# Substitutions in a nanobody against a putative metal-binding protein

The target is a putative metal-binding protein from the Terrabacteria group.

Target sequence: MQKTINVEGMMCVKCEGRVTKALNALEGVEVIKVSHEENVAVVEAADSVADQTLVDAVVNAGYAAAMA

Starting nanobody, numbered sequentially along the chain: EVQLLESGGGLVQPGGSLRLSCAASGRTSGILGMGWFRQAPGKGREFVATIEWSDGTTYYGDSVKGRFTISRDNSKNTAYLQMNSLRAEDTAVYYCAAYYDDEDSDDPYDLELYWGQGTQVTVSS

Backbone model:
């Protein structure tokens, strides 16, 4: 199931990489796209993955997150 | 080794102002930016603000936009968060964050993120 996360606070491509690593580390989550220019992260997530788990992963990586 | 020295928290009445400071020490080069997150009891950590170190571009969470201002002093490796028009819902522990380039990593997109110990801000009459 594809989900879009609004992400703010990414300053460059290194920030995209950090968000990508944080989300890919979650079981049942595969990152499709992270863009600091568009302020989004798009993932494929298993139905068992809670929206809050996605948000928390991005926030713990050092950025703002909310489900789109 | 990077250490973040936080100050400026406390108790303030609604409508009041506080100014937080965060000074990075131990490593003076490679800093990419600094910012604040906050966490109220029983809630997740919420983004507040960040500032890019190179050009001073600022980013704010929607809940603080227009009320809080982040700034920096490159000569002191210090960021400041001016918090105006404070509300009860701003009550939280505020954590400074510092973003450093990981120059020794094999991953060109890797960075180092350091957290402060947290500063309590309480907005109550």
């Amino acid at each position: 199931m594809q989900k879009t996360i609004n992400v703010e606070g990414m300053m460059c491509v290194k920030c995209e990489g950090r968000v990508t690593k944080a989300l890919n580390a979650l079981e049942g989550v595969e990152v499709i796209k992270v863009s600091h220019e568009e302020n989004v992260a798009v993932v494929e997530a298993a139905d068992s993955v809670a929206d809050q788990t996605l948000v928390d992963a991005v926030v713990n990586a050092g950025y703002a997150a909310a489900m789109a | 080794e990077v250490q973040l020295l936080e100050s400026g928290g406390g108790l303030v009445q609604p409508g009041g102002s506080l100014r937080l400071s965060c000074a990075a020490s131990g490593r003076t080069s490679g800093i990419l930016g600094m910012g604040w997150f906050r966490q109220a009891p029983g809630k997740g950590r919420e983004f507040v603000a960040t500032i890019e170190w190179s050009d001073g571009t600022t980013y704010y969470g929607d809940s603080v936009k227009g009320r809080f201002t982040i700034s920096r002093d490159n000569s002191k490796n210090t960021a400041y968060l001016q918090m105006n028009s404070l509300r009860a819902e701003d009550t939280a522990v505020y954590y400074c964050a510092a973003y450093y380039d990981d120059e020794d990593s094999d991953d060109p997109y890797d960075l180092e993120l350091y957290w402060g110990q947290g500063t309590q801000v309480t907005v109550s009459s």

All structures here are computed models of the nanobody with its target, and all binding outcomes are predictions from those models, not measurements.

## Leu113 to Met

The first mutant changes Leu113 to Met in the binder's CDR3, and it scores below the starting design. Leucine lies against Arg18, in a target helix, whereas the methionine mutant cannot be placed on the target with confidence. Both side chains are hydrophobic, so the compact, branched shape of leucine may be what suits this spot.

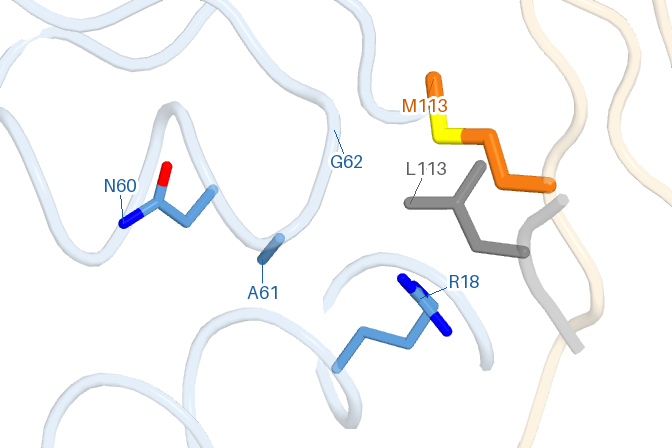
Leu113 to Met near target Arg18, Asn60, Ala61 and Gly62, with the old side chain in gray, the new one in orange and target residues in blue. Dashes in these pictures mark polar contacts in a single prediction; the text goes by what most predictions agree on, which may be fewer bonds.

## Tyr59 to Arg and Leu113 to Phe

Combining Tyr59 to Arg in CDR2 with Leu113 to Phe gives a mutant that underperforms the starting design in silico. Tyr59 originally covers target Gly9 and Met11, and Leu113 meets Arg18. No reliable complex emerges for the mutant. A charge beside Met11 or a bulky ring beside Arg18 could be responsible, but the two cannot be separated.

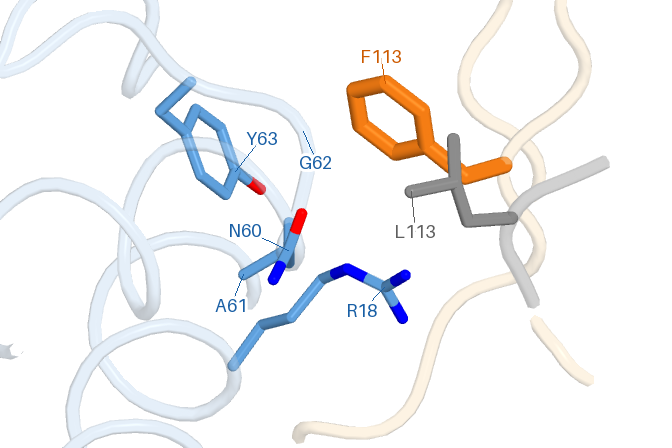
Leu113 to Phe, with target Arg18 and the stretch from Asn60 to Tyr63.

## Leu111 to Tyr

With Leu111 to Tyr in CDR3, the binder scores below the running best, which is still the starting design. Leucine nestles against target Lys14 and Arg18, whose long side chains offer nonpolar surface beneath their charged tips. The mutant's binding mode is uncertain, and a rigid ring may fit poorly between them.

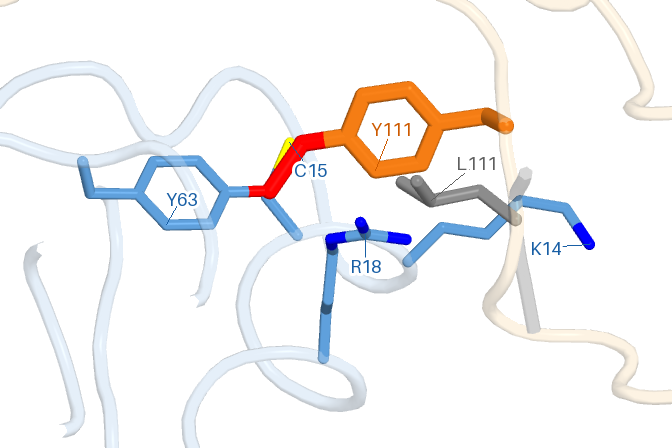
Leu111 to Tyr among target Lys14, Cys15, Arg18 and Tyr63.

## Asp107 to Glu

Asp107 to Glu, also in CDR3, leaves the score about where it was. Aspartate only grazes target Lys21, while the longer glutamate reaches it and forms a salt bridge. Exposed ion pairs often add little, because water already solvates both charges well, and that may apply here. The running best keeps Asp107.

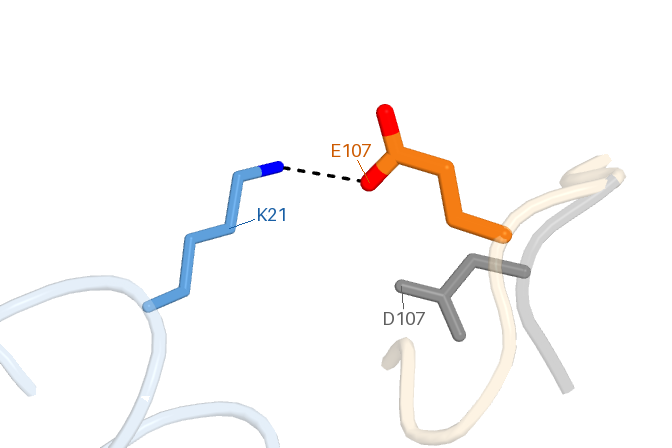
Asp107 to Glu beside target Lys21.

## Leu111 to Phe

The Leu111 to Phe mutant underperforms the running best in silico. Leucine's fit against target Lys14 and Arg18 gives way to a complex too uncertain to interpret. Phenylalanine lacks the hydroxyl of tyrosine and also loses ground, which points to the ring itself as the likely difficulty.

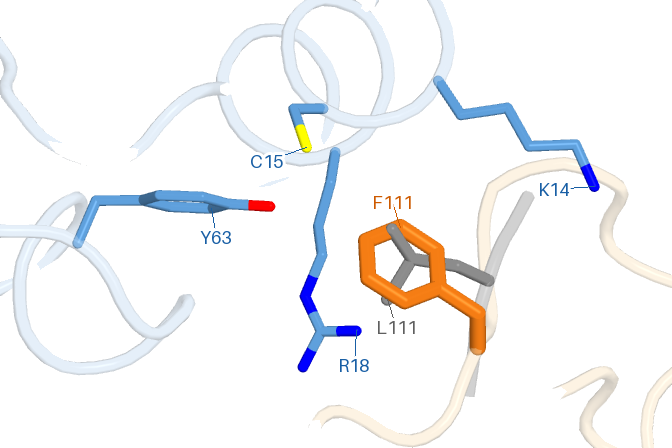
Leu111 to Phe, shown with target Lys14, Cys15, Arg18 and Tyr63.

## Gly33 to Ser and Pro108 to Lys

Gly33 to Ser in CDR1, together with Pro108 to Lys in CDR3, scores below the running best. The original residues only brush target Met11 and Lys14, respectively, and the mutant has no dependable placement. Such faint contacts do not explain the loss. Replacing proline may loosen the loop, and lysine may repel Lys14, but neither substitution is tested alone.

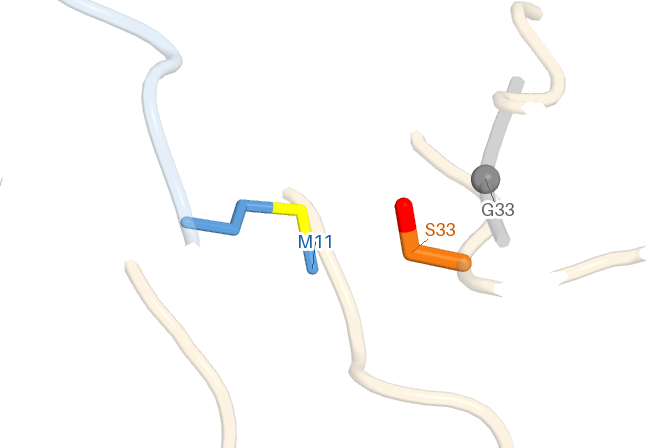
Gly33 to Ser near target Met11.

## Asp101 to Gly and Leu113 to His

A mutant with two CDR3 substitutions, Asp101 to Gly and Leu113 to His, also underperforms in silico. Glycine removes the carboxylate that pairs with target Lys14, and histidine puts a polar ring where leucine meets Arg18. Either could account for the result, and the model is too unsure to show new contacts.

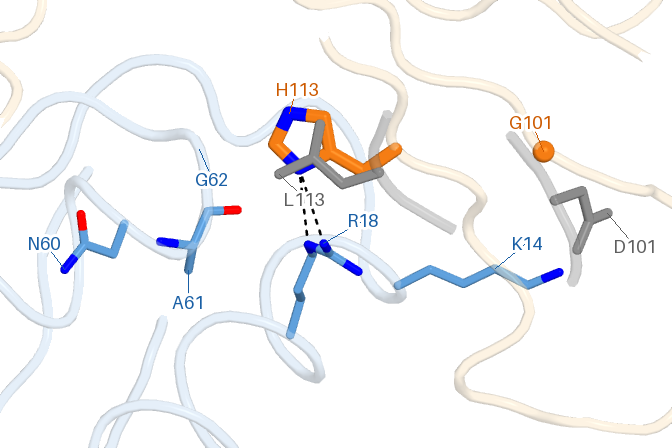
Leu113 to His and Asp101 to Gly, with target Lys14, Arg18, Asn60, Ala61 and Gly62.

## Tyr109 to Phe

Changing Tyr109 to Phe in CDR3 yields a score comparable to that of the running best. Tyrosine rests on target Val13 and Lys14, while phenylalanine settles on Gly17, farther along the helix. The hydroxyl appears dispensable, but removing it brings no advantage, so Tyr109 stays.

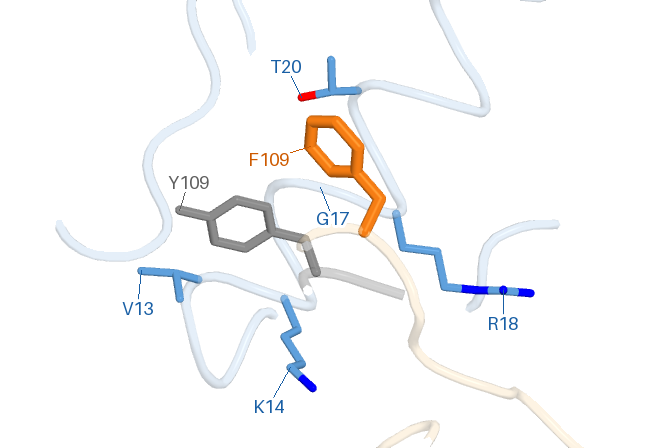
Tyr109 to Phe alongside target Val13, Lys14, Gly17, Arg18 and Thr20.

## Thr50 to Asn

The Thr50 to Asn mutant, altered in CDR2, outperforms the starting design in silico. Threonine scarcely reaches Gly9, in a target loop, whereas asparagine forms a hydrogen bond to its backbone. Glycine leaves the main chain accessible, and the asparagine amide extends farther than the threonine hydroxyl, which plausibly explains the gain. This mutant becomes the running best.

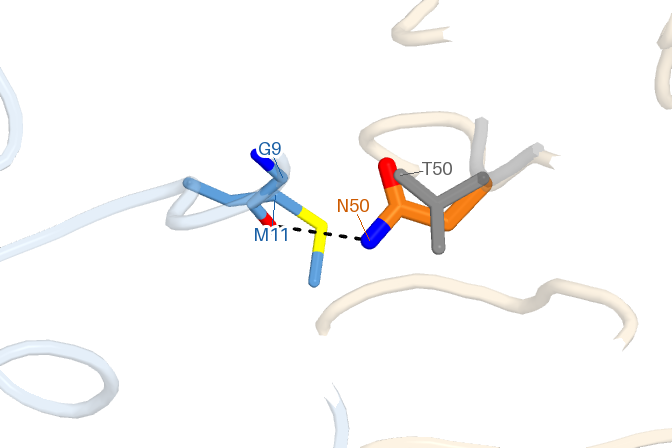
Thr50 to Asn next to target Gly9 and Met11.

## Ile51 to Val

Made on the Asn50 design, Ile51 to Val in CDR2 scores about the same as its parent. Both side chains have only marginal contact with target Met11, so trimming a carbon changes little at the interface. Ile51 is retained.

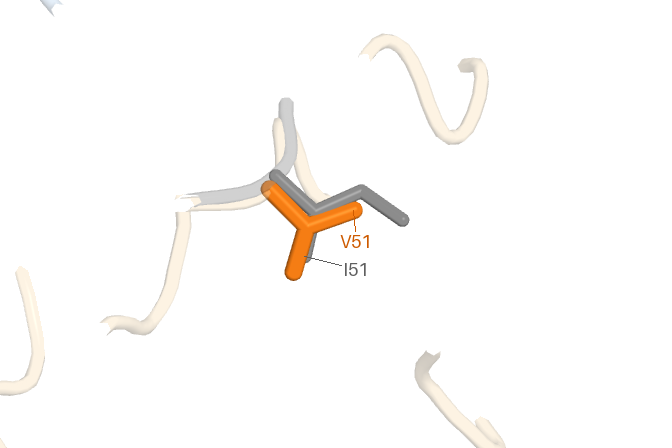
Ile51 to Val, with no target residue near enough to be drawn.

## Asp110 to Glu

Asp110 to Glu in CDR3 makes no appreciable difference to the score. Asp110 pairs with target Lys21 in the starting model, but in the running best it only skims Lys14 and Lys21. Glutamate restores the salt bridge, yet earns no place in the design. As at position 107, an ion pair with Lys21 seems to be worth little.

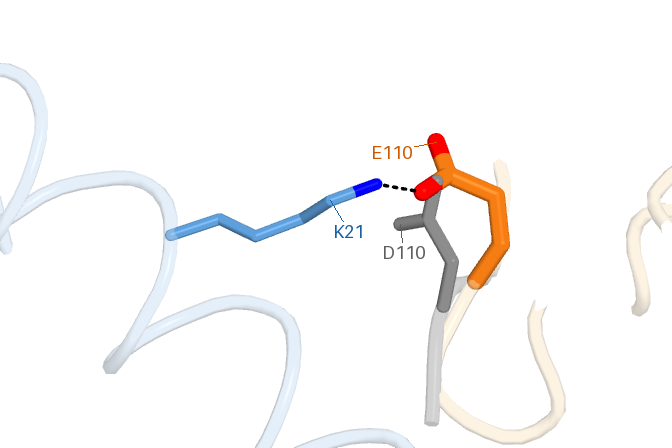
Asp110 to Glu beside target Lys21.

## Asp101 to Gln and Leu111 to Lys

The mutant carrying Asp101 to Gln and Leu111 to Lys scores far below the running best. In the parent, Asp101 lies against target Lys14 and forms a salt bridge with it. Leu111 contacts Lys14 and Cys15, and its backbone forms a hydrogen bond to Arg18.

The mutant finds no convincing orientation. Together the substitutions remove a negative charge and add a positive one beside a basic helix, so electrostatics is a reasonable explanation, although each one's share is unknown.

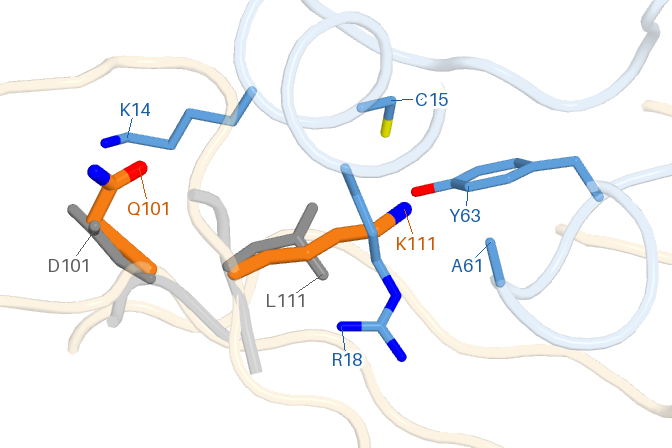
Leu111 to Lys and Asp101 to Gln, laid onto the earlier design's pose, with target Lys14, Cys15, Arg18, Ala61 and Tyr63.

## Tyr99 to Leu and Leu111 to Ile

Pairing Tyr99 to Leu with Leu111 to Ile, both in CDR3, produces a mutant that underperforms by a wide margin in silico. Tyr99 spans target Met11, Gly62 and Tyr63 and makes a hydrogen bond to the Gly62 backbone. Leucine has neither that reach nor a polar side chain. Isoleucine at 111 branches nearer the main chain and might disturb the fit against target Lys14 and Cys15. The mutant complex is poorly defined, and the loss cannot be assigned to either substitution.

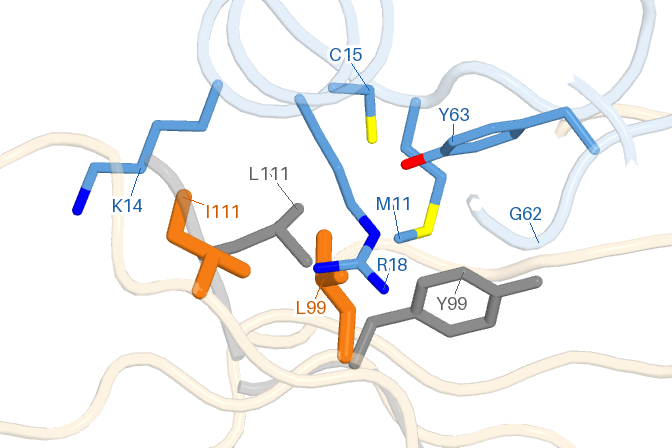
Tyr99 to Leu and Leu111 to Ile amid target Met11, Lys14, Cys15, Arg18, Gly62 and Tyr63.

## Asn50 to Trp

Asn50 to Trp scores far below the running best. It removes the amide that bonds to the backbone of target Gly9, and no trustworthy complex results. Since the smaller threonine is workable here without that bond, the bulk of tryptophan is probably part of the problem.

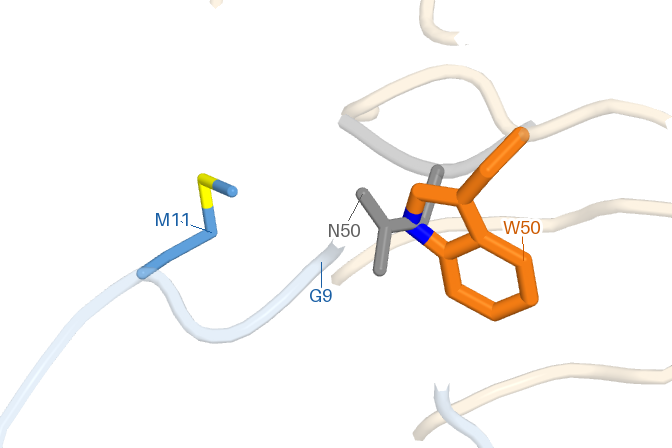
Asn50 to Trp near target Gly9 and Met11.

## Asp55 to Gly and Leu111 to Met

With Asp55 to Gly in CDR2 and Leu111 to Met in CDR3, the binder scores on a par with the running best. Position 55 has no lasting contact with the target in either form. Methionine preserves the contacts with target Lys14 and Cys15 and the backbone hydrogen bond to Arg18, and it also lies against Arg18. A flexible hydrophobic chain apparently adapts where aromatic rings do not. Neither substitution is carried forward.

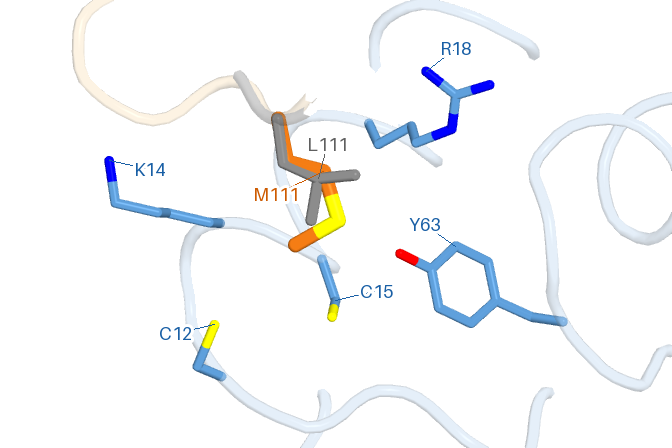
Leu111 to Met with target Cys12, Lys14, Cys15, Arg18 and Tyr63.

## Tyr109 to Phe in the Asn50 design

Repeated in this background, Tyr109 to Phe again leaves the score essentially unchanged. Here tyrosine touches target Val13 and Gly17, and phenylalanine keeps only Val13. The ring's partners vary from model to model, suggesting a loose fit along the helix. Tyr109 remains.

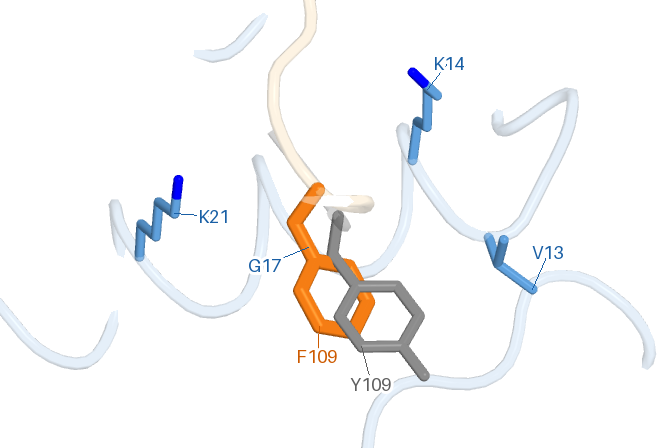
Tyr109 to Phe near target Val13, Lys14, Gly17 and Lys21.

## Glu52 to Trp

The Glu52 to Trp mutant in CDR2 greatly outperforms the running best in silico. Glutamate contacts only target Met11, a nonpolar partner that does nothing for its charge. Tryptophan lies against both Met11 and Cys15 and forms a hydrogen bond to the Gly9 backbone, while the binder's Tyr99 gives up its own contact with Met11.

The indole likely suits this patch because it offers a broad face to sulfur-containing side chains, along with an NH that can donate a hydrogen bond. The residue that fares badly at position 50 thus does well two positions away. The running best now carries Asn50 and Trp52.

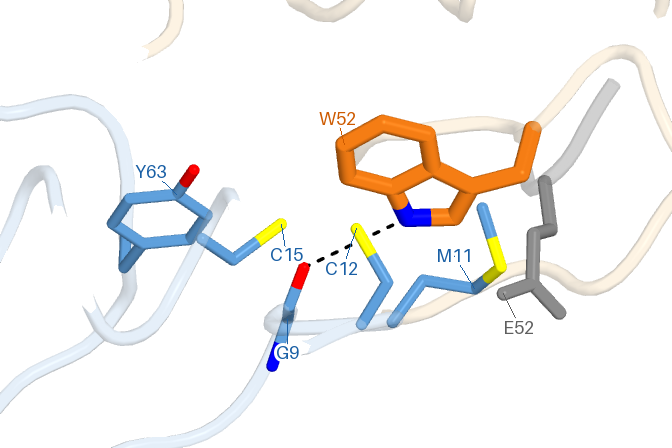
Glu52 to Trp with target Gly9, Met11, Cys12, Cys15 and Tyr63.

## Tyr109 to His

Tyr109 to His scores about level with the new running best. Tyrosine leans on target Val13, whereas histidine makes only a glancing contact with Lys14. That the Val13 contact can go without evident cost supports a minor role for this position. Tyrosine is kept.

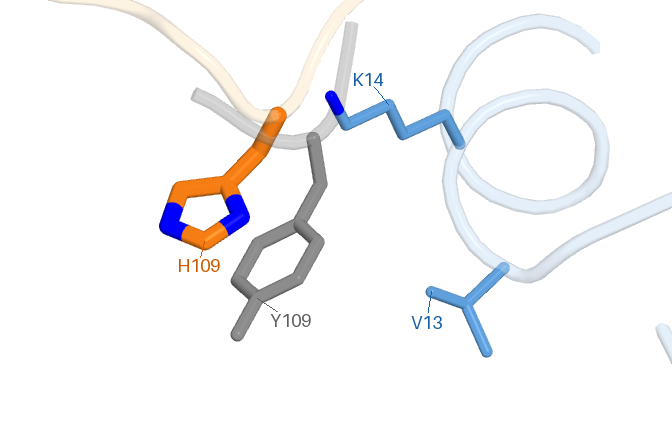
Tyr109 to His beside target Val13 and Lys14.

## Gly33 to Phe and Tyr59 to Val

The mutant combining Gly33 to Phe in CDR1 with Tyr59 to Val in CDR2 scores above the running best and replaces it. Gly33 has no consistent target contact in the parent, while phenylalanine reaches Met11 and Cys15. The binder's Tyr59 lies on target Gly9 and forms a hydrogen bond to the Met10 backbone. Valine gives these up and contacts Met11.

The binder also shifts on the target. Its framework residue Phe37 trades target Val59 and Gly62 for Tyr63 and Ala64. Binder Arg45 gains a hydrogen bond to the backbone of target Val59, and binder Phe47 leaves Tyr63. Fuller hydrophobic enclosure of Met11 may explain the gain, but the effects of the two substitutions and the shift cannot be disentangled.

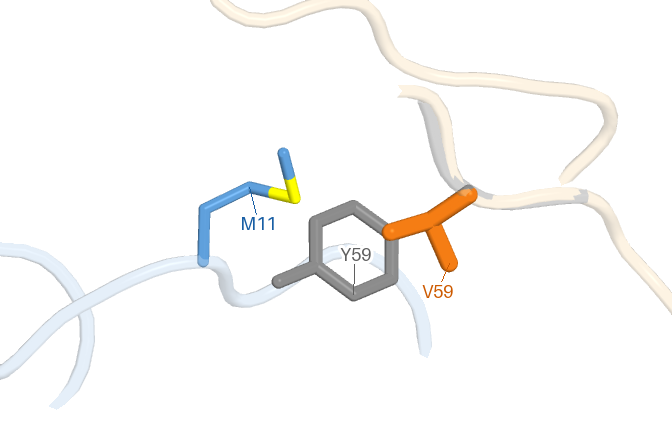
Tyr59 to Val near target Met11, with the old binder laid onto the new pose.

## The resulting design

The best design overall carries Gly33 to Phe, Thr50 to Asn, Glu52 to Trp and Tyr59 to Val. It scores far above the starting nanobody, and its interface is predicted with moderate confidence.

Final sequence: EVQLLESGGGLVQPGGSLRLSCAASGRTSGILFMGWFRQAPGKGREFVANIWWSDGTTVYGDSVKGRFTISRDNSKNTAYLQMNSLRAEDTAVYYCAAYYDDEDSDDPYDLELYWGQGTQVTVSS

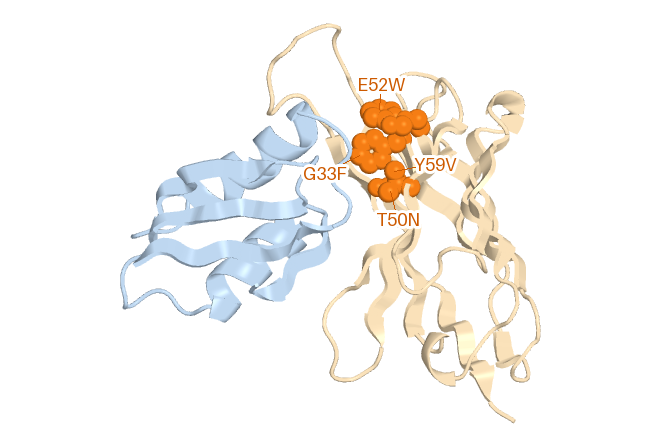
The whole final complex, with the target in pale blue, the binder in pale orange and the side chains that differ from the start as orange spheres.

## What this target wants from a binder

Around target Met11, Cys12 and Cys15, the predictions favor hydrophobic and aromatic side chains. Binder Phe33, Trp52 and Val59 all meet Met11 in the final model, with Phe33 also reaching Cys15 and Trp52 now touching Cys12. Trp52 has the clearest support, since it is tested alone. At binder position 50, the preference is for a small amide that bonds to the backbone of target Gly9, and against the bulk of tryptophan.

Along the target's basic helix, the predictions favor keeping binder Asp101 paired with Lys14, and leucines at 111 and 113 against Arg18. Position 111 appears to tolerate methionine but not tyrosine or phenylalanine, whereas 113 loses ground even with methionine. Every mutant that removes Asp101 or adds a positive charge scores lower, though each also carries a second substitution. Extra salt bridges to target Lys21 and ring swaps at binder position 109 bring no predicted benefit.

The region around target Gly62 and Tyr63 is held by binder Tyr99, which bonds to the Gly62 backbone and is replaced only in one much lower-scoring double mutant. The binder's framework completes the interface, with Phe37, Phe47 and Trp115 supplying aromatic surface and Arg45 bonding to the target backbone, although none of these is varied. Overall, the predictions favor preserving these framework and CDR3 contacts while building a close, largely nonpolar fit around Met11.